The target was the MJ0042 family finger-like domain-containing protein from Electrothrix: MENKPAKPKIDFEIDDNANAALVISCGNCSTATKIPSEELSPDSHIKCSGCNYAFEITADDITAIKQYLDDAKKML

The starting binder was an antibody Fv, its heavy and light chains each numbered sequentially: VH: EVQLVESGGGLVQPGGSLRLSCAASGFTLSKYVMHWVRQAPGKGLEWVASILLRRGSTSYADSVKGRFTISADTSKNTAYLQMNSLRAEDTAVYYCARGGPGTKRILGALIFPYWGQGTLVTVSS VL: DIQMTQSPSSLSASVGDRVTITCRASQSIAFFLAWYQQKPGSAPSLLIYSAFTLQSGVPSRFSGSRSGTDFTLTISSLQPEDFATYYCQQGFTFTTFTFGQGTKVEIK

Backbone model:
């Protein structure tokens, strides 16, 4: 049986010290993978820390995500 | 259960002022992002303002900046929208909405899962 | 500011039809797109967030998809309770939130 992976749930965290991270809950194994915002680069290939599935996140997506996290740090 | 109840709408002349209230129950207001969204009769949804209550950060649509102020009284678990210098184009049903927590796991701040019933503001000579 | 352009503005369909509504963002918003349903006289209700995640309690006939900045809401088999107006919404920036202009789905 050949099924496409369930789509990930994408969220973000900002802690009390204004550290921001991307949080991806894997559609295959449900493991949450947390990537600090300073470790994101457009060339990143983000994989699930539980099952090593490579998430489909483009360079344009990463650029947009970094801008979002920078803005959120100012507001939160 | 989460409930949001708007009040304070009514008829007002151009240039006038109104204060809308959003009484919250079923959750602690101070932990969340609160929003106002309006809908002119027969038209679509327009975001108006947000307040991130943990820090008191606010943001406004360009169409209302300088005229509207979002605020909250956490002791009354109530959010407010002070509307000054009202114009005919401000005529709308005003909804308050709850986003997600203002800390940790902030995706909910980007979406509006809970809405009040709305209160009608009519700005007319 | 980020503009959200919905199409069509309205459509007529029959119960059982597959319905597709599209929403285009004026710039990249990654996955930060939500869909809402609004019935006359009621507040909107959240259907889908993060482009493709169904809100709790939403029937599986609703689905969302994305291609770049083009987002699609699909109702696989329209039901009588699905006649409503649908809005997309970007929540990418904390300084502005933008809705599409809406798509009214009417009974044929």

All structures and binding effects described here were predicted by computation, and none was measured.

The first round combined heavy R55Y + light A30Y. Heavy Arg55 had rested against target Leu76, while light Ala30 had grazed target Asp61, Ala64 and Ile65. Carrying both mutations, the binder was predicted to be severely impaired relative to the starting design, which remained the parent sequence. No reliable bound structure emerged, so contacts could not explain the loss.

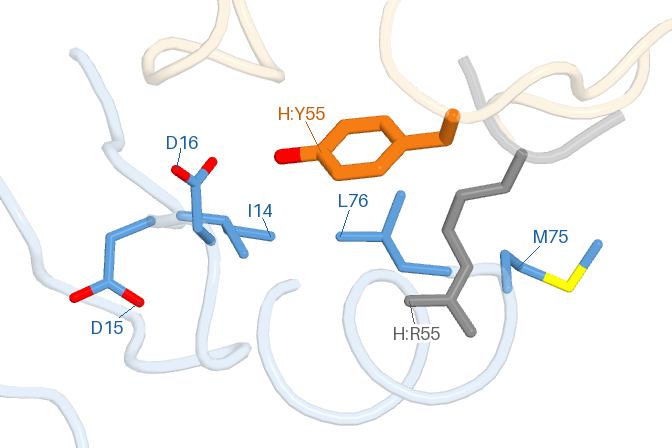
Heavy R55Y is shown near target Ile14, Asp16 and Leu76, with the old side chain gray, the new one orange and target residues blue. Throughout, dashed lines are the polar contacts of just the one model drawn; the description keeps to bonds found in a majority of the models.

The second round introduced light F32Q + F92L. Light Phe32 had packed against target Phe12 and Tyr68, and light Phe92 against target Ala64. Versus the parent sequence, this variant was predicted to be the stronger binder, and it became the new parent. Glutamine kept only the Phe12 contact and leucine stayed on Ala64, while light Ser28 gained packing on target Asp60 and a hydrogen bond to Asp61. The smaller side chains may have let the light chain settle differently against the target helix.

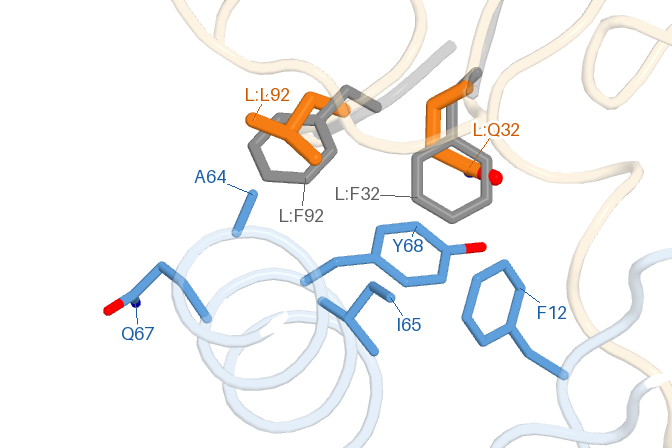
Light F32Q + F92L is shown with target Phe12, Ala64 and Tyr68.

Round three tested light S28M + S50D + T93E. Light Ser28 had hydrogen-bonded to target Asp61 and light Ser50 to the backbone of target Ile10, while light Thr93 had brushed target Asp71. According to the prediction, these mutations made the binder much worse at holding the target. The complex could not be modelled with confidence, although lost serine bonds and added negative charge near an acidic surface were plausible causes.

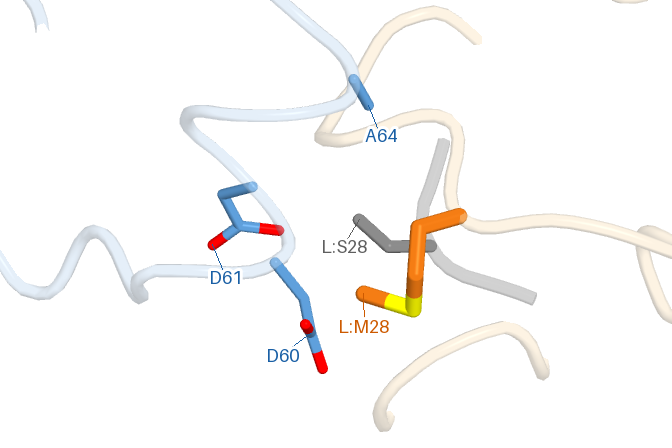
Light S28M is shown with target Asp60, Asp61 and Ala64.

In round four, light Q32F + G91A replaced a glutamine lying against target Phe12 and a glycine at the edge of target Tyr68. When introduced into this binder, the pair had essentially no predicted effect on binding and was not retained. The restored phenylalanine also reached target Ile65 and Tyr68, but light Ser28 lost its contacts with target Asp60 and Asp61, suggesting an even trade.

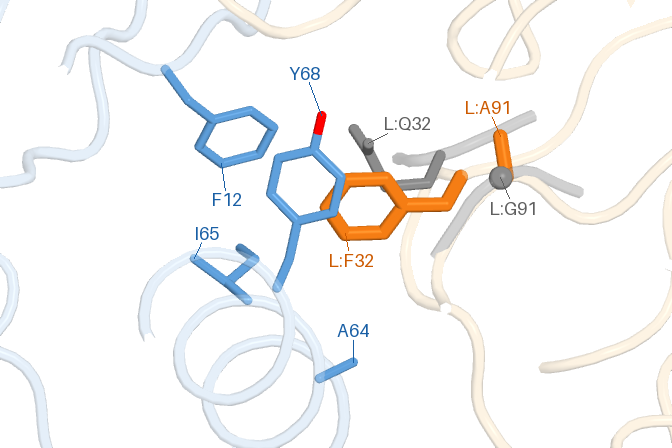
Light Q32F + G91A is shown with target Phe12, Ile65 and Tyr68.

Round five paired heavy L107F + light A30P. Heavy Leu107 had skimmed target Ile10, Asp11, Phe12 and Tyr68, and light Ala30 had sat against target Asp61 and Ile65. With these mutations, modelled binding was impaired relative to the parent sequence. The phenylalanine made only marginal contact, while the proline added target Ala64. Unproductive bulk or a stiffened loop could have been responsible.

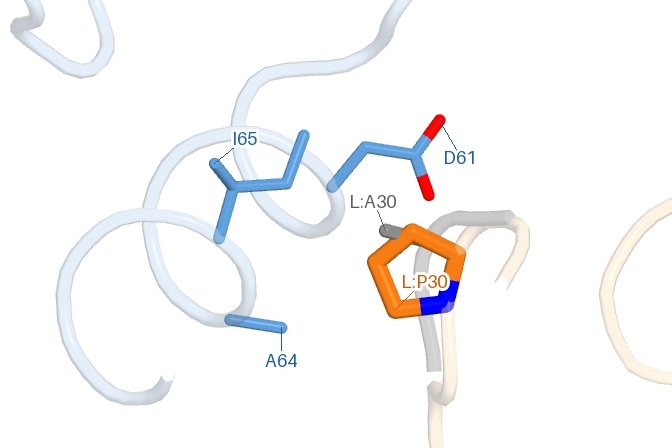
Light A30P is shown with target Asp61, Ala64 and Ile65.

Round six made heavy I106V + L107G in CDR-H3. Heavy Ile106 had paired its backbone with target Phe12 and packed among Phe12, Ile14, Tyr68 and Leu76, whereas heavy Leu107 had hardly engaged. Against the parent sequence, the variant was computed to be the stronger binder and was carried forward. Valine preserved the backbone pairing and all the packing except that on Tyr68, and the glycine backbone hydrogen-bonded to target Asp11. Less bulk probably let the loop lie closer along the target strand.

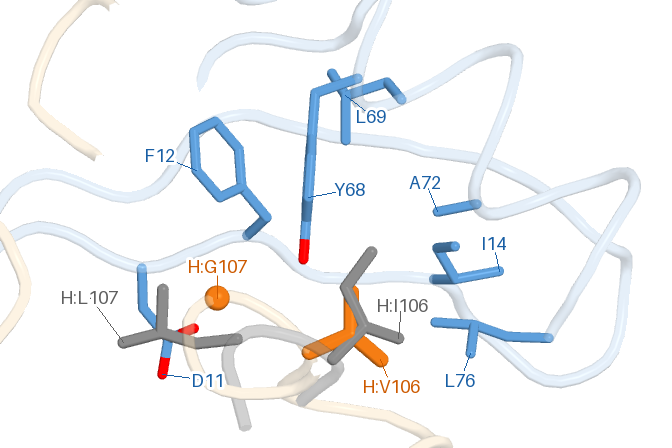
Heavy I106V + L107G is shown with target Asp11, Phe12, Ile14, Tyr68 and Leu76.

Round seven examined light A30P + F52L, where the alanine had contacted target Asp61 and Ile65, and the CDR-L2 phenylalanine target Lys7 and Pro8. The prediction was that the binder became far worse at holding the target. Proline again added Ala64 and leucine still reached Lys7 and Pro8, but the backbone of light Gly64 lost its hydrogen bond to Lys7. These modest changes did not explain so large a decline.

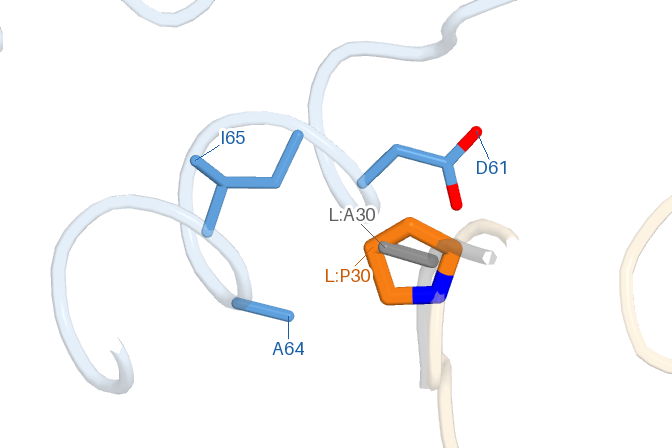
Light A30P is drawn beside target Asp61, Ala64 and Ile65.

Round eight joined heavy R55Q + light Q32F. Heavy Arg55 had hydrogen-bonded to the backbone of target Lys73, Lys74 and Leu76, and light Gln32 had touched target Phe12. Once introduced, the mutations left predicted binding about the same, and the parent sequence stood. Heavy Gln55 merely leaned on target Lys74, while light Phe32 added target Ile65 and Tyr68. The extra packing may have offset the lost bonds.

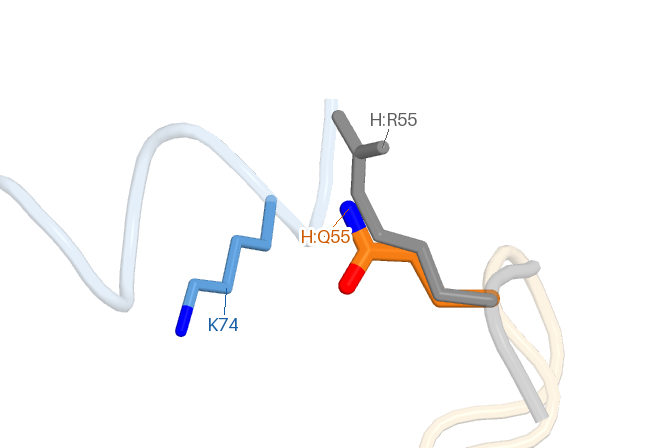
Heavy R55Q is shown with target Lys74, the old binder superimposed on the new pose.

In round nine, heavy L52R + light F52A replaced a leucine against target Met75 and Leu76 and a phenylalanine against target Lys7 and Pro8. Carrying this pair, the binder was predicted to be impaired in relation to the parent sequence. Arginine kept the leucine's partners, but neighbouring heavy Arg54 and Arg55 lost hydrogen bonds to the target backbone, and alanine gave up Pro8. Either crowded positive charge in CDR-H2 or the missing ring might account for this.

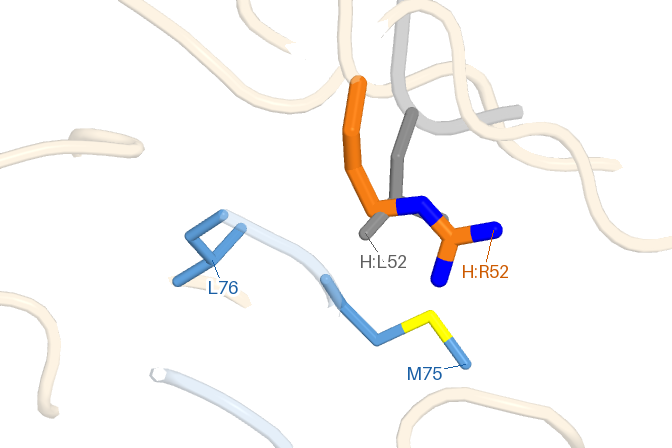
Heavy L52R is shown with target Met75 and Leu76.

Round ten tested light F31L + F52Q. Light Phe31 had bridged target Ile10 and Ile57, while light Phe52 had covered target Lys7 and Pro8. Versus the parent sequence, the variant was expected to be the weaker binder. Leucine retained only Ile10 and glutamine only Lys7, suggesting that the broad rings spanned surfaces their replacements could not.

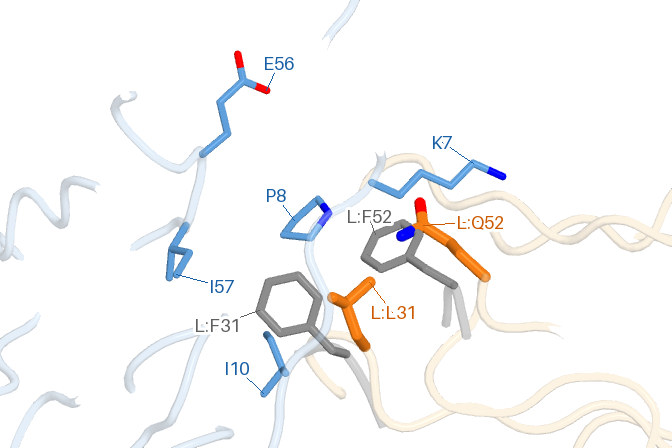
Light F31L + F52Q is shown with target Lys7, Pro8, Ile10 and Ile57.

Round eleven introduced heavy S57R + K104R + L110T. The serine had scarcely reached target Met75, the lysine had paired its backbone with target Ile14, and the leucine had lain against target Tyr68. According to the prediction, the mutations made the binder better at holding the target, and all three entered the parent sequence. Heavy Arg57 packed against Met75 and hydrogen-bonded to the backbone of target Lys74. Heavy Arg104 kept the pairing and added packing on target Asp15 and a salt bridge to Asp16, while heavy Thr110 stayed on Tyr68. Arginine's reach and hydrogen-bond donors plausibly suited these backbone and acidic groups, though no mutation was tested alone.

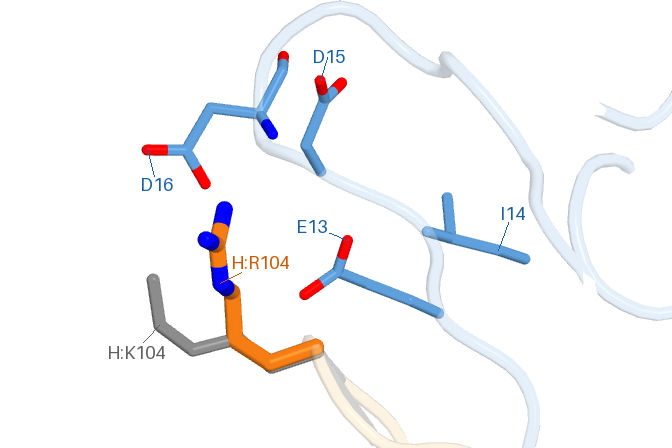
Heavy K104R is shown with target Glu13, Ile14, Asp15 and Asp16.

Round twelve combined light A30P + Q32N + L92Y. On the target, the alanine had contacted Asp61 and Ile65, the glutamine Phe12 and Tyr68, and the leucine Ala64. Introduced together, they had no appreciable effect on computed binding and were set aside. Proline added Ala64, the shorter asparagine largely withdrew, and tyrosine bonded to the Ala64 backbone and reached Tyr68. CDR-H3 meanwhile lost contacts with Tyr68, perhaps cancelling the gains.

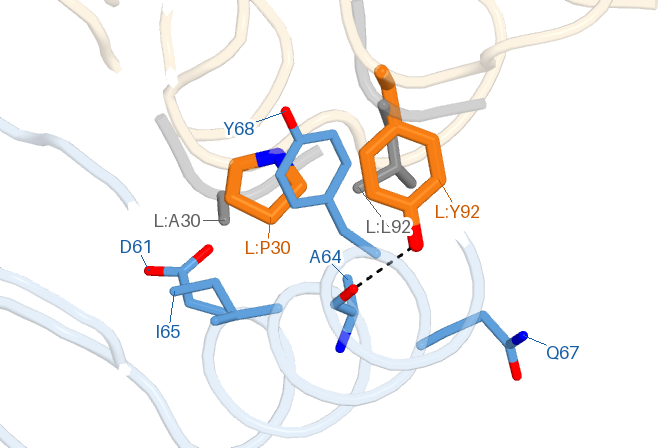
Light A30P + L92Y is shown with target Asp61, Ala64, Ile65 and Tyr68.

Round thirteen made heavy R57F + G102L + A109D. The arginine had engaged target Lys74 and Met75, while the glycine had grazed target Leu76 and the alanine had packed against it. Bearing these mutations, the binder was about unchanged in predicted binding, so the parent sequence was kept. Phenylalanine and leucine both met Met75, and aspartate hydrogen-bonded to target Tyr68, possibly compensating for the lost Lys74 bond and reduced packing around Leu76.

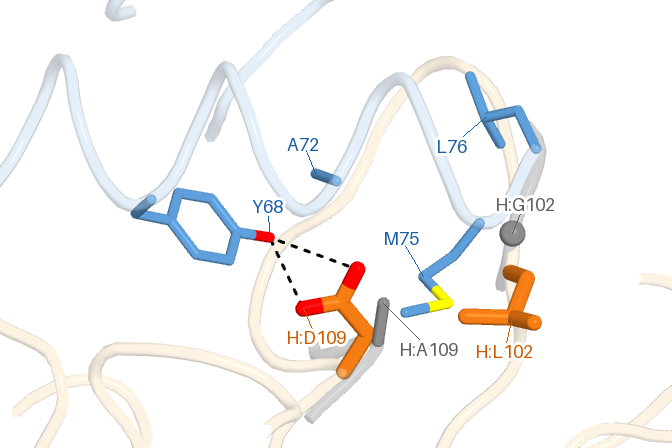
Heavy G102L + A109D is shown with target Tyr68, Ala72, Met75 and Leu76.

Round fourteen tested heavy R55Q + light S28G + light L92F. The arginine had held target Leu76, the serine target Asp60 and Asp61, and the leucine target Ala64. Compared with the parent sequence, the variant was modelled as about an equally good binder and was not adopted. Glutamine reproduced the arginine's backbone bond and packing, glycine made no lasting contact, and phenylalanine extended to target Gln67 and Tyr68. The serine's contacts thus seemed dispensable in this combination.

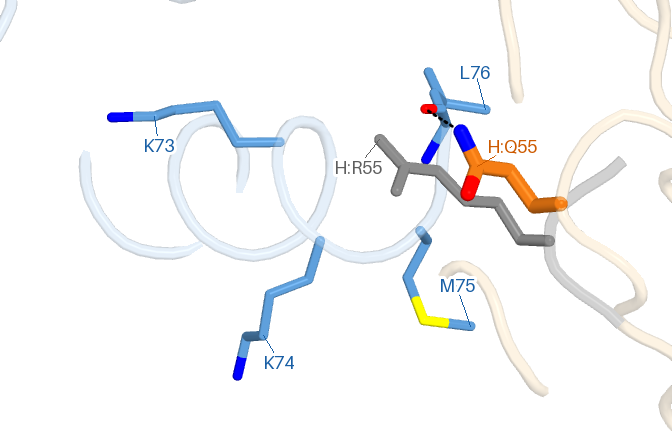
Heavy R55Q is shown with target Lys73, Lys74, Met75 and Leu76.

In round fifteen, heavy V33Y + R57Y replaced a CDR-H1 valine just brushing target Leu76 and the arginine on target Lys74 and Met75. By the prediction, the binder became no better or worse at holding the target, and the parent sequence stayed. Heavy Tyr33 only skimmed Met75, while heavy Tyr57 packed against it without the Lys74 bond, implying that this bond was not essential.

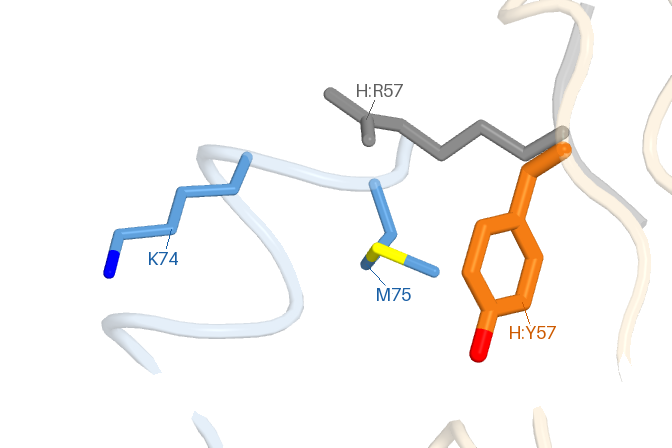
Heavy R57Y is shown with target Lys74 and Met75.

Round sixteen placed heavy G108K + T110P beside target Tyr68, which the glycine had touched faintly and the threonine more fully. In this binder, the pair had no clear effect on predicted binding and was not kept. Proline maintained the Tyr68 packing and lysine found no stable partner, so the substitutions apparently added little.

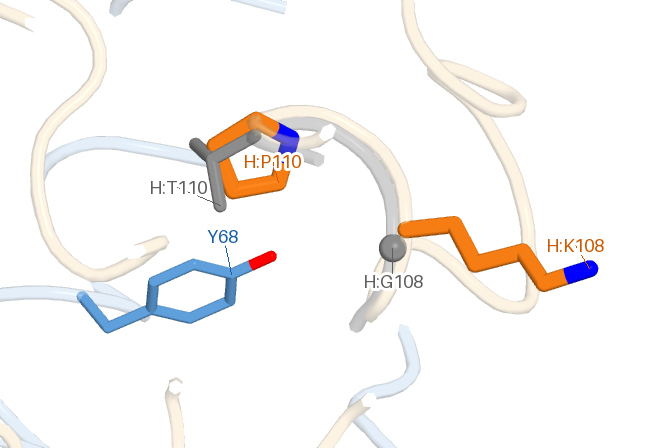
Heavy G108K + T110P is shown with target Tyr68.

Round seventeen combined heavy V106L + heavy A109S + light F52K. The valine had nestled among target Phe12, Ile14 and Leu76, the alanine had met Leu76, and the phenylalanine had covered target Lys7, Pro8 and Ile10. Carrying these mutations, the binder was predicted to be greatly impaired relative to the parent sequence. All three replacements made only glancing contact, and both the backbone pairing with Phe12 and the salt bridge from heavy Arg104 to target Asp16 disappeared. Leucine, lacking the β-branching of valine and isoleucine, may have unseated the loop, and the new lysine may have been repelled by Lys7.

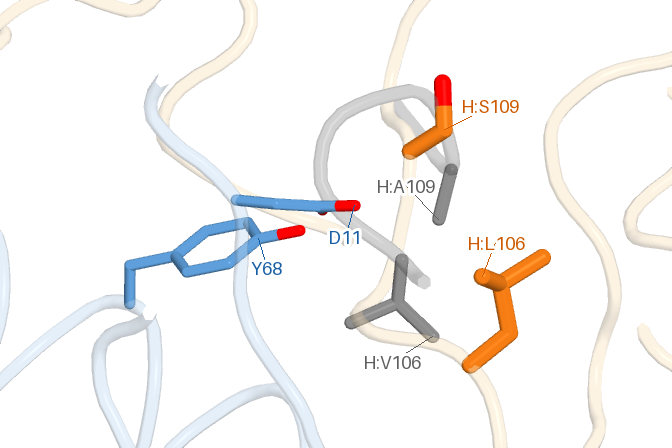
Heavy V106L + A109S is shown with target Asp11 and Tyr68, the old binder superimposed on the new pose.

Round eighteen introduced heavy G107N + light F52L + light T53I. The glycine backbone had bonded to target Asp11 and Tyr68, the phenylalanine had covered target Lys7, Pro8 and Ile10, and the threonine had skirted target Pro8 to Ile10. Versus the parent sequence, this variant was predicted to be the weaker binder. Asparagine kept the Asp11 bond, lost that to Tyr68 and bonded to the Ile10 backbone, while isoleucine met target Lys9. Light Ser50 and Leu52 no longer engaged Ile10, a loss that may have outweighed the additions.

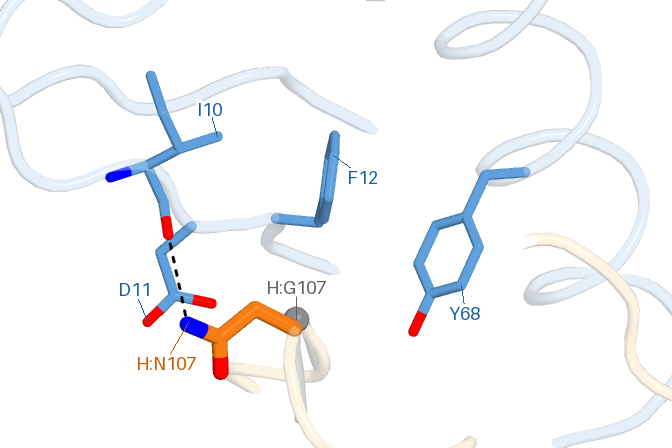
Heavy G107N is shown with target Ile10, Asp11, Phe12 and Tyr68.

The best design overall came from round eleven and was predicted to bind far better than the start, with a confidently modelled interface. It carried heavy S57R + K104R + I106V + L107G + L110T and light F32Q + F92L: VH: EVQLVESGGGLVQPGGSLRLSCAASGFTLSKYVMHWVRQAPGKGLEWVASILLRRGRTSYADSVKGRFTISADTSKNTAYLQMNSLRAEDTAVYYCARGGPGTRRVGGATIFPYWGQGTLVTVSS VL: DIQMTQSPSSLSASVGDRVTITCRASQSIAFQLAWYQQKPGSAPSLLIYSAFTLQSGVPSRFSGSRSGTDFTLTISSLQPEDFATYYCQQGLTFTTFTFGQGTKVEIK

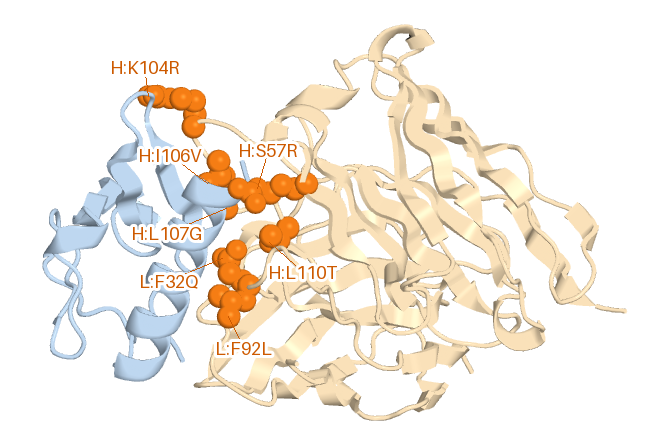
The whole final complex is shown with the target pale blue, the binder pale orange and side chains differing from the start as orange spheres.

Taken together, the predictions favored a CDR-H3 running closely along the target strand from Asp11 to Ile14. This meant a β-branched hydrophobic residue at heavy 106, glycine at heavy 107, and arginines at heavy 104 and 105 facing target Asp16 and Glu13. At the target's C-terminus they favored hydrogen-bond donors from CDR-H2 alongside packing from light Phe94, though heavy 55 tolerated glutamine and heavy 57 aromatic rings. Elsewhere they favored phenylalanines at light 31 and 52 and serine at light 50, gathered around target Ile10. Light 32, light 92 and heavy 110, near target Tyr68, accepted varied side chains.

The predictions argued most consistently against replacing light Phe52, since every variant lacking it fared worse. They also discouraged leucine at heavy 106, bulk at heavy 107, tyrosine at light 30, arginine at heavy 52 and acidic residues at light 50 and 93. Because mutations always came in combination, each of these preferences remained an inference.